# A helical minibinder against a rhodanese domain

The target is a rhodanese domain-containing protein from Candidatus Cloacimonadota: MDREGIINNFTPNEINDYIQTNHNIKDYMIIDLRSPANCRKNRLSNALNINYNDENFEIELEKLDKNRVYLIYCSWDAKSDIASEMMADLGFAKIIRMIGGISAWHKDDFLLEHDE

The starting binder is a minibinder of 93 residues: PKKIYRLFISEEAIEKNPGITEKEIEEAFSFLDEKSVREFMKGMDEIEQSDMEEDDKFYQSMQEDFSSAKSAEQIKAVVRKYFKKLGIELPDQ

The predicted pose of the binder on its target:
């Protein structure tokens, strides 16, 4: 928790509660940091995919509106932990990171969207 | 990203291995370039796409091996082991 108030680590339950409480989807953006193929297979509803493993990852982050709230996740924790620190360094105002990633979300039986 | 070892080794695995320093871990990863790291992450993504449980087992096995490594040389050997499992060639050793 190096950047108090900017980076907030939420459990899947806390993420779900946040989504349910904030009815206007324009109040935050959900970012899936995984590969496009994984994101197509399953994802949190309304997630935008920005592939952490893309060599242009930081450049893609720079294009985002830094004053918005971002909910970010990856498969587990490593990529989102690093990405949250990078986003804070880039001047993002508020980042919410899901502890345990989509794997924990899935284990808790929360809703997943997928392409058919 | 500066501390690339964080993509491979969990904080839990580091905590379980108090006999190795962060400097030794960083030294063990110094031979990897950005391209190799991206190839490894791509390989992990492919495992997850195929089977999320196998992805978890791959990752946990790697963490167990890192927690047992007692030197920079042994950490480097673990890195090479898992790159090999993904079929990724690294510079000669």

The site on the target includes a stretch from Arg34 to Asn42, the loop residues Ser75 and Trp76, a helix bearing Asp81, Ile82 and Glu85, and another bearing Ile102, Ser103, His106 and Lys107. The starting binder meets it with helices 1, 4 and 5. Every structure and binding effect described here is computed, not measured.

Each variant is made from the current lead, the best design so far, and compared with it. Swapped residues always belong to the binder.

## Helices 1 and 4

The first variant has lysine in place of Leu7 and isoleucine in place of Glu48. Leu7 rests against the target's Tyr52 and Ile82, while Glu48 forms a salt bridge with its Arg34, hydrogen-bonds to Ser75 and lies against Asn38. The pair is predicted to destabilize the complex, and no reliable pose emerges. Either mismatch could be responsible: a charge on a hydrophobic patch, or a hydrocarbon among polar partners.

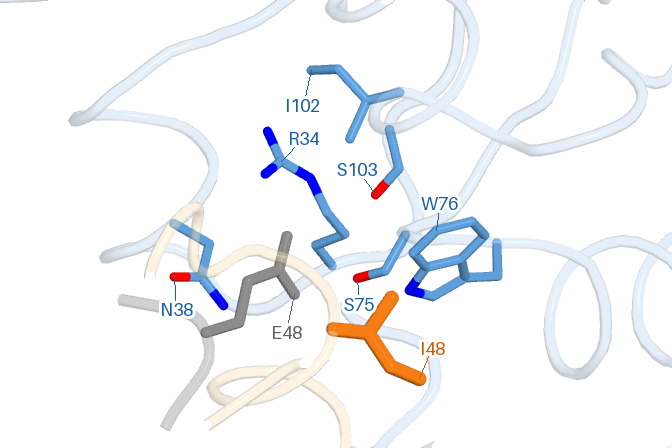
Isoleucine in place of Glu48, overlaid on the earlier pose near Arg34, Asn38 and Ser75, with the old side chain gray, the new one orange and target residues blue. Dashes in these pictures mark polar contacts in a single prediction; some don't hold up in repeat predictions, and the text doesn't count them.

Next come glutamine in place of Arg6, which pairs with the target's Asp81 and Glu85 and touches Ile82, and histidine in place of Glu48, the partner of target Arg34. The predicted effect is negative, again without a dependable pose. Both replacements are polar but largely uncharged, which suggests that polarity cannot substitute for the salt bridges at one or both positions.

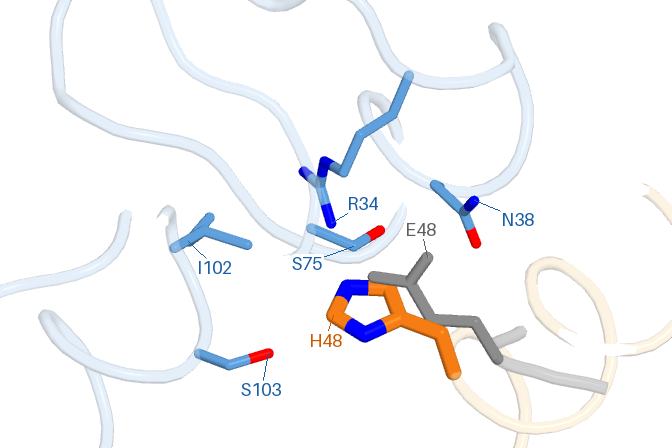
Histidine in place of Glu48, with the target's Arg34, Asn38 and Ser75.

Another variant puts serine in place of Lys42, tyrosine in place of Asp45 and valine in place of Ser50. Lys42 and Ser50 only graze the target's Asn53 and Lys41, respectively; Asp45 touches its Ser35, pairs with Lys79 and bonds through the backbone to Asn38. This design is predicted to bind much more weakly and cannot be placed with confidence. The bulky tyrosine is the likeliest cause, since it replaces the most engaged residue.

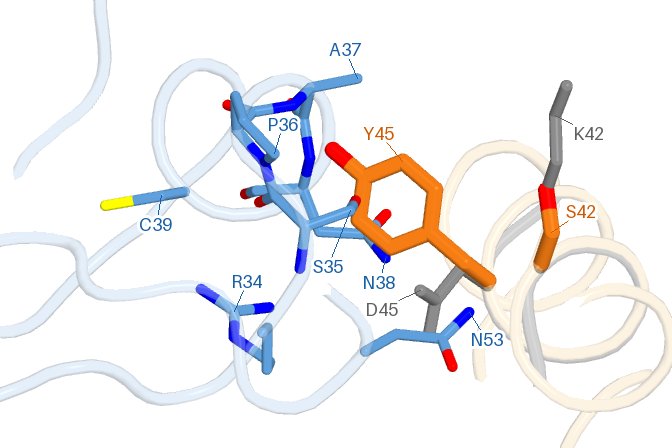
Tyrosine in place of Asp45 and serine in place of Lys42, overlaid on the earlier pose near the target's Ser35, Asn38 and Asn53.

## Helices 2 and 5 and their neighbours

Lysine in place of Glu11 and aspartate in place of Glu53 alter two residues with no steady hold on the target. Together they are predicted to stabilize the complex, and the variant becomes the current lead. Lys11 forms a salt bridge with the target's Asp81, and Asp53 brushes His106. Elsewhere, Glu48 gains a hydrogen bond to target Asn38 and Met52 meets Ile102, while Arg38 and Met41 lose contacts with target Glu55 and Asn53. Placing a base near Asp81 is a plausible source of the gain.

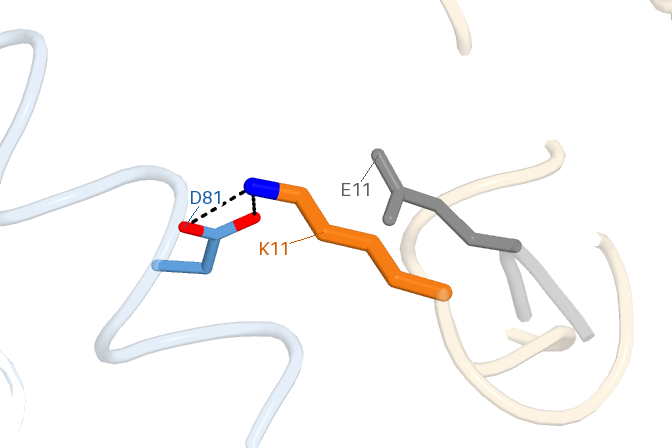
Lysine in place of Glu11, with the target's Asp81.

Glutamate is then tried in place of Leu7, Lys11 and Asp56 at once. Leu7 touches the target's Ile82, Lys11 pairs with Asp81, and Asp56 lies against Trp76 and pairs with Lys107. The predicted effect is strongly negative, and the pose is uncertain. Two added acids near the target's acidic helix probably cause repulsion, although the longer side chain at 56 may also fit poorly.

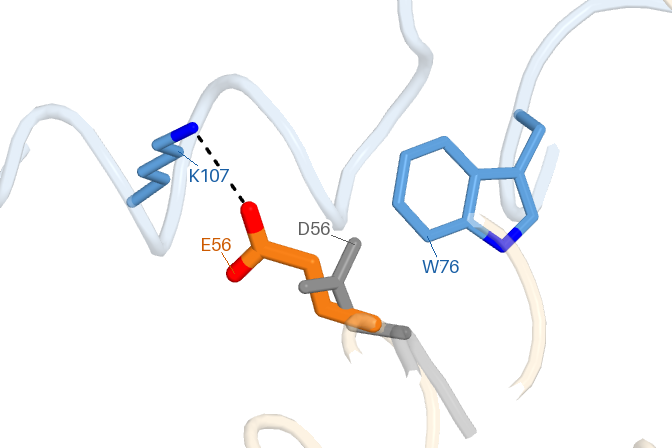
Glutamate in place of Asp56, with the target's Trp76 and Lys107.

The following variant carries lysine in place of Glu48, which binds the target's Arg34, Asn38 and Ser75, and asparagine in place of Asp55, which hydrogen-bonds to its Trp76. These swaps are predicted to destabilize the complex greatly, leaving no trustworthy pose. Setting a positive charge against Arg34 seems a more serious change than turning an acid into its amide.

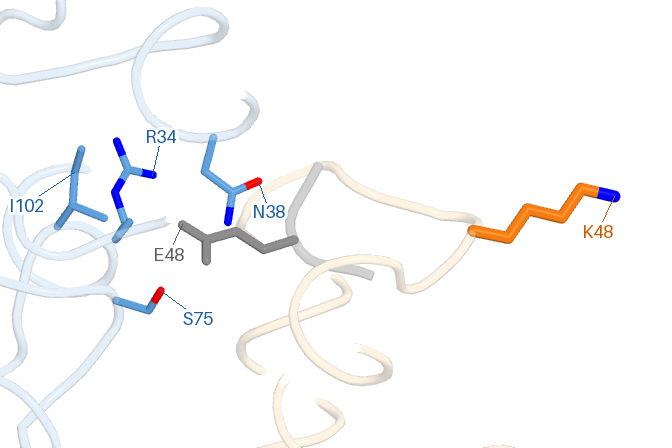
Lysine in place of Glu48, overlaid on the earlier pose near the target's Arg34, Asn38 and Ser75.

## The end of helix 4 and the flanking positions

Leucine in place of Lys3, which has no stable contact, accompanies alanine in place of Gln49. The glutamine lies against the target's Ala37 and Asn38, hydrogen-bonds to Asn38 and uses its backbone to bond to Lys41. The variant is predicted to bind more weakly. Leu3 just reaches target Ile82, and Ala49 makes only backbone bonds, to Asn38 and Lys41. The missing amide and its packing may explain the loss.

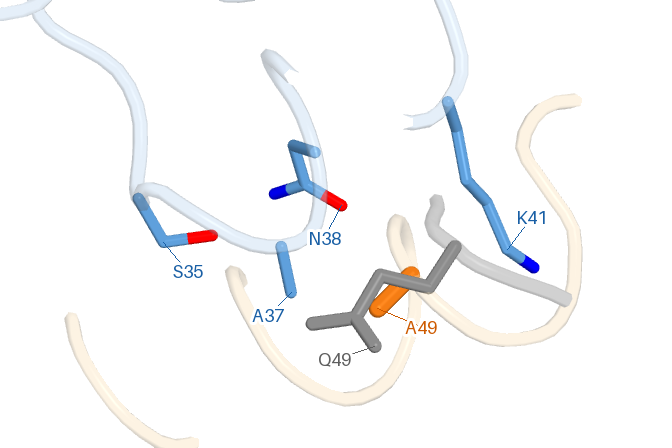
Alanine in place of Gln49, with the target's Ala37, Asn38 and Lys41.

Asparagine in place of Gln49, the neighbour of target Ala37, Asn38 and Lys41, is combined with lysine in place of Ser50 and alanine in place of Glu64, neither of which holds a steady contact. The predicted effect is positive, and this becomes the current lead. Asn49 keeps the bonds to Asn38 and Lys41 and adds bonds to the backbone of Ala37 and from its own backbone to Asn38. Lys50 skims target Lys41, and Ala64 stays clear. The shorter amide appears to fit well, though its contribution is not isolated.

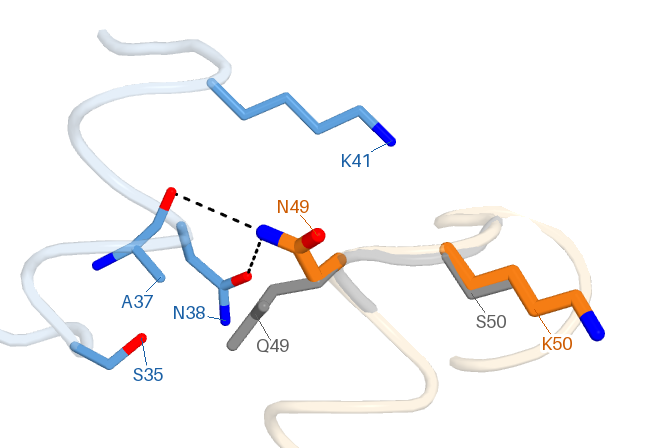
Asparagine in place of Gln49 and lysine in place of Ser50, with the target's Ala37, Asn38 and Lys41.

A further variant has arginine in place of Pro1, which makes no lasting contact, and lysine in place of Tyr59, which lies against the target's Trp76. Predicted binding is essentially unchanged, so the current lead stays. Arg1 remains free and Lys59 still touches Trp76; the binder's Gln63 joins it there, and Lys11 gains a salt bridge with target Glu85. Lysine's long hydrocarbon stem may stand in for the ring.

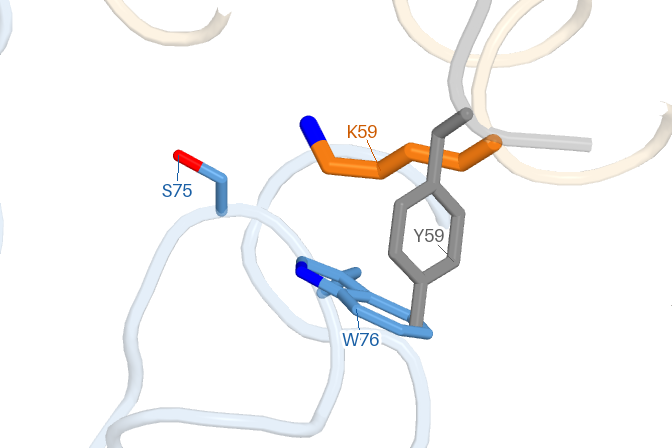
Lysine in place of Tyr59, with the target's Ser75 and Trp76.

## The charged contacts and the faces of helix 5

Leucine in place of the free Pro1 comes with alanine in place of Arg6 and leucine in place of Met52. Arg6 engages the target's Asp81, Glu85 and Ile82, and Met52 rests on its Ile102 and His106. The combination is predicted to destabilize the complex. Leu1 finds no partner, Ala6 only grazes target Ala78, and Leu52 keeps His106 but loses Ile102. Both the lost salt bridges and the shorter reach of leucine could contribute.

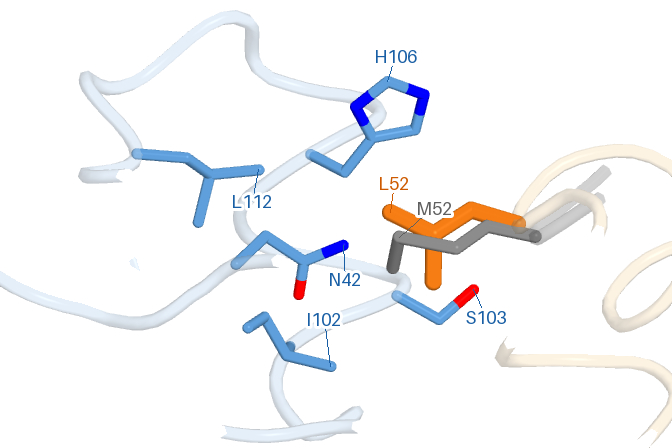
Leucine in place of Met52, with the target's Ile102, Ser103 and His106.

The next swaps are lysine in place of Arg6, glutamine in place of Glu48 and proline in place of Asp55, whose partners on the target include Asp81 and Glu85, Arg34, and Trp76, respectively. Much weaker binding is predicted. Lys6 retains Glu85 and Ile82 but not Asp81. Gln48 bonds to Ser75 and Ser103 while giving up Arg34 and Asn38, and Pro55 leaves Trp76. Asp45 and Asn49 also lose bonds around target Asn38. The lost charge pairs and a proline within helix 5 may together disturb the whole network.

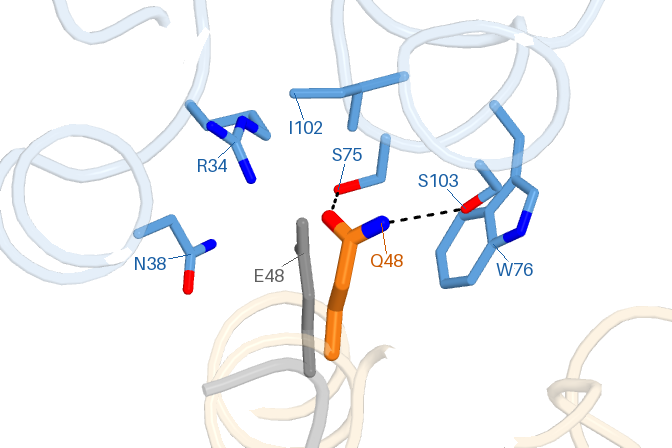
Glutamine in place of Glu48, with the target's Arg34, Asn38, Ser75 and Ser103.

Alanine in place of Lys11, which pairs with the target's Asp81, is tested with leucine in place of Asp53, which lightly touches its His106. The predicted effect is negative. Neither new residue holds a contact; Asp45 regains target Ser35, while Asp56 no longer lies against Lys107. The result supports a role for the Lys11 salt bridge, although position 53 has changed as well.

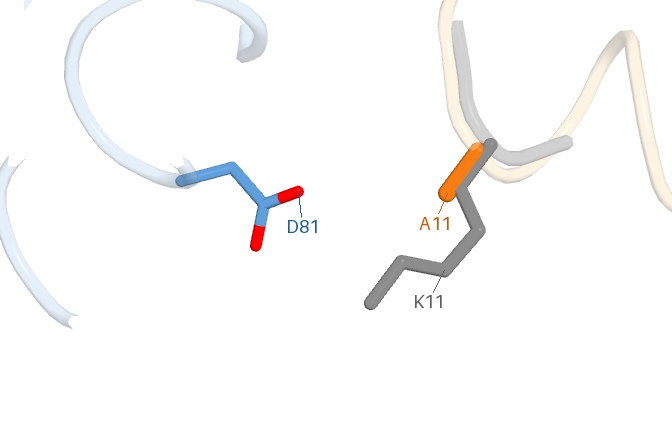
Alanine in place of Lys11, with the target's Asp81.

Tyrosine goes in place of both Asp45 and Glu48, with threonine in place of Tyr59. The two acids pair with the target's Lys79 and Arg34, respectively, and both bond to Asn38; Tyr59 touches Trp76. The variant is predicted to bind far more weakly, with no credible pose. Large rings one helical turn apart probably crowd this polar surface while removing its charge partners.

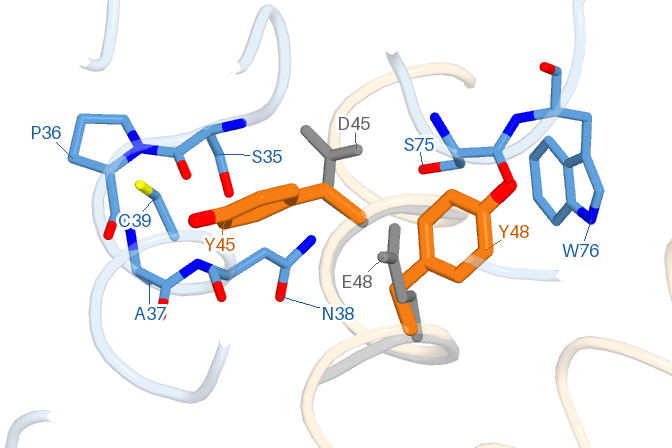
Tyrosines in place of Asp45 and Glu48, overlaid on the earlier pose near the target's Ser35, Asn38, Ser75 and Trp76.

## Around the target's Trp76 and Asn38

Aspartate in place of Glu34, which has no steady partner, is paired with alanine in place of Asp55, which lies against the target's Trp76. The swaps are predicted to stabilize the complex greatly, and the variant becomes the current lead. Asp34 stays out of contact, Ala55 rests on Trp76, and the binder's Asp56 gains a hydrogen bond to that tryptophan. A methyl group probably suits the ring better than a carboxylate, and alanine favors helices, though an indirect effect of Asp34 remains possible.

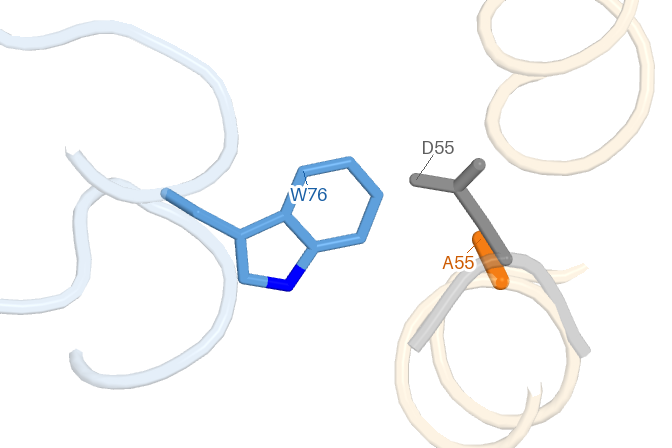
Alanine in place of Asp55, with the target's Trp76.

Leucine in place of Lys11 and methionine in place of Asp45 follow. Lys11 touches and pairs with the target's Asp81, while Asp45 now shows only its backbone bond to Asn38. The predicted effect is strongly negative, and no convincing pose is found. Leucine cannot make the salt bridge, and methionine may be too long or too nonpolar for its surroundings.

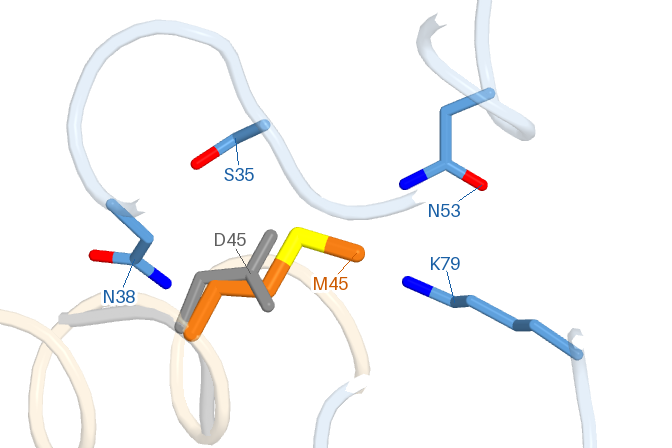
Methionine in place of Asp45, overlaid on the earlier pose near the target's Ser35, Asn38 and Lys79.

Valine in place of Ala55, which sits on the target's Trp76, is joined by proline in place of Asp56, which hydrogen-bonds to Trp76 and Ser103 and pairs with Lys107. The complex is predicted to be less stable. Val55 only skims Ser75, Trp76 and Ser103, and Pro56 touches the latter two without polar bonds. Lys11 loses target Asp81 and Met44 loses Trp76, while Arg38 and Met41 return to target Asn53, with Arg38 also reaching Glu55. This suggests that the binder shifts when the fit at Trp76 is disturbed.

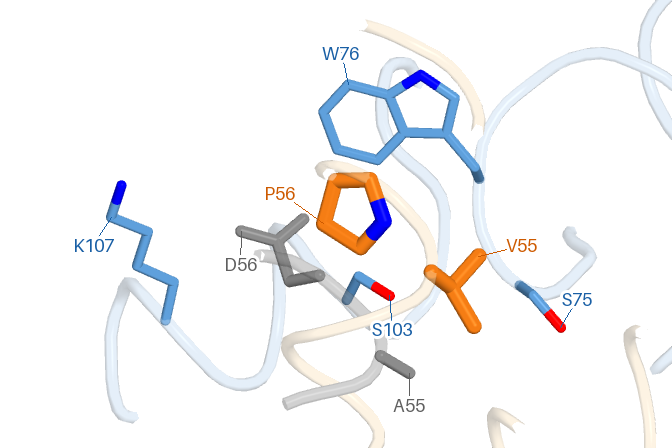
Valine in place of Ala55 and proline in place of Asp56, with the target's Trp76, Ser103 and Lys107.

Proline in place of Leu7, now only grazing the target's Ala78 and Ile82, is tried with alanine in place of Asn49, which bonds to its Ala37, Asn38 and Lys41. The design is predicted to bind much more weakly. Pro7 brushes Ala78 alone, and Ala49 keeps just a backbone bond to Asn38. Loss of the amide probably matters, and proline may also distort helix 1.

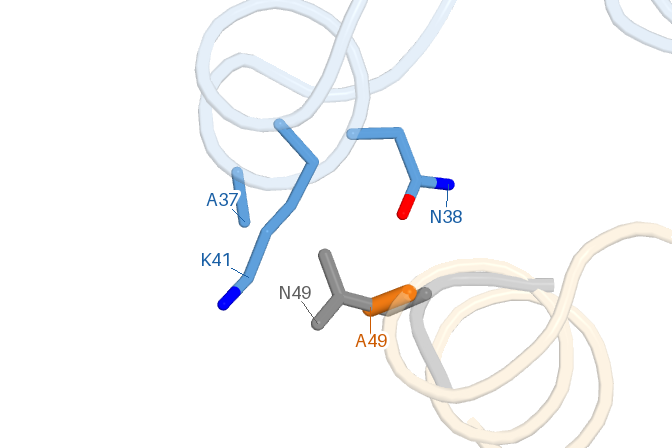
Alanine in place of Asn49, with the target's Ala37, Asn38 and Lys41.

## The resulting interface

The best design carries Lys11, Asp34, Asn49, Lys50, Asp53, Ala55 and Ala64. It has a confidently modelled interface and is predicted to bind far more tightly than the starting binder.

Its sequence is: PKKIYRLFISKEAIEKNPGITEKEIEEAFSFLDDKSVREFMKGMDEIENKDMDEADKFYQSMQADFSSAKSAEQIKAVVRKYFKKLGIELPDQ

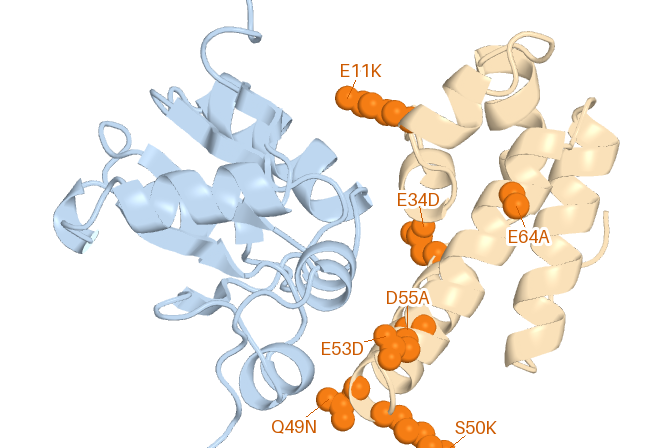
The final complex, with the target pale blue, the binder pale orange and side chains that differ from the start as orange spheres.

Because every variant combines swaps, preferences at single positions are inferences. The predictions favor a binder whose charges complement separate patches of the target. Arginine at 6 and lysine at 11 suit the acidic helix bearing Asp81 and Glu85, with leucine kept at 7 near Ile82. Glutamate at 48 serves Arg34, Asn38 and Ser75 together, and every variant replacing it is predicted to bind more weakly. Beside it, the target's Ala37 to Lys41 stretch favors compact polar residues: aspartate at 45 and asparagine at 49.

Around the target's Trp76, the predictions favor a small alanine at 55, packing from Met44 and Tyr59, and an aspartate at 56 that also reaches Ser103 and Lys107. Lysine appears tolerable at 59. Methionine at 52 covers the target's Ile102 and His106, and aspartate at 53 bonds to that histidine. The changes to avoid are acids facing Asp81, loss or reversal of the charge facing Arg34, bulky side chains at 45 or 48, alanine at 49, and proline within the contacting helices.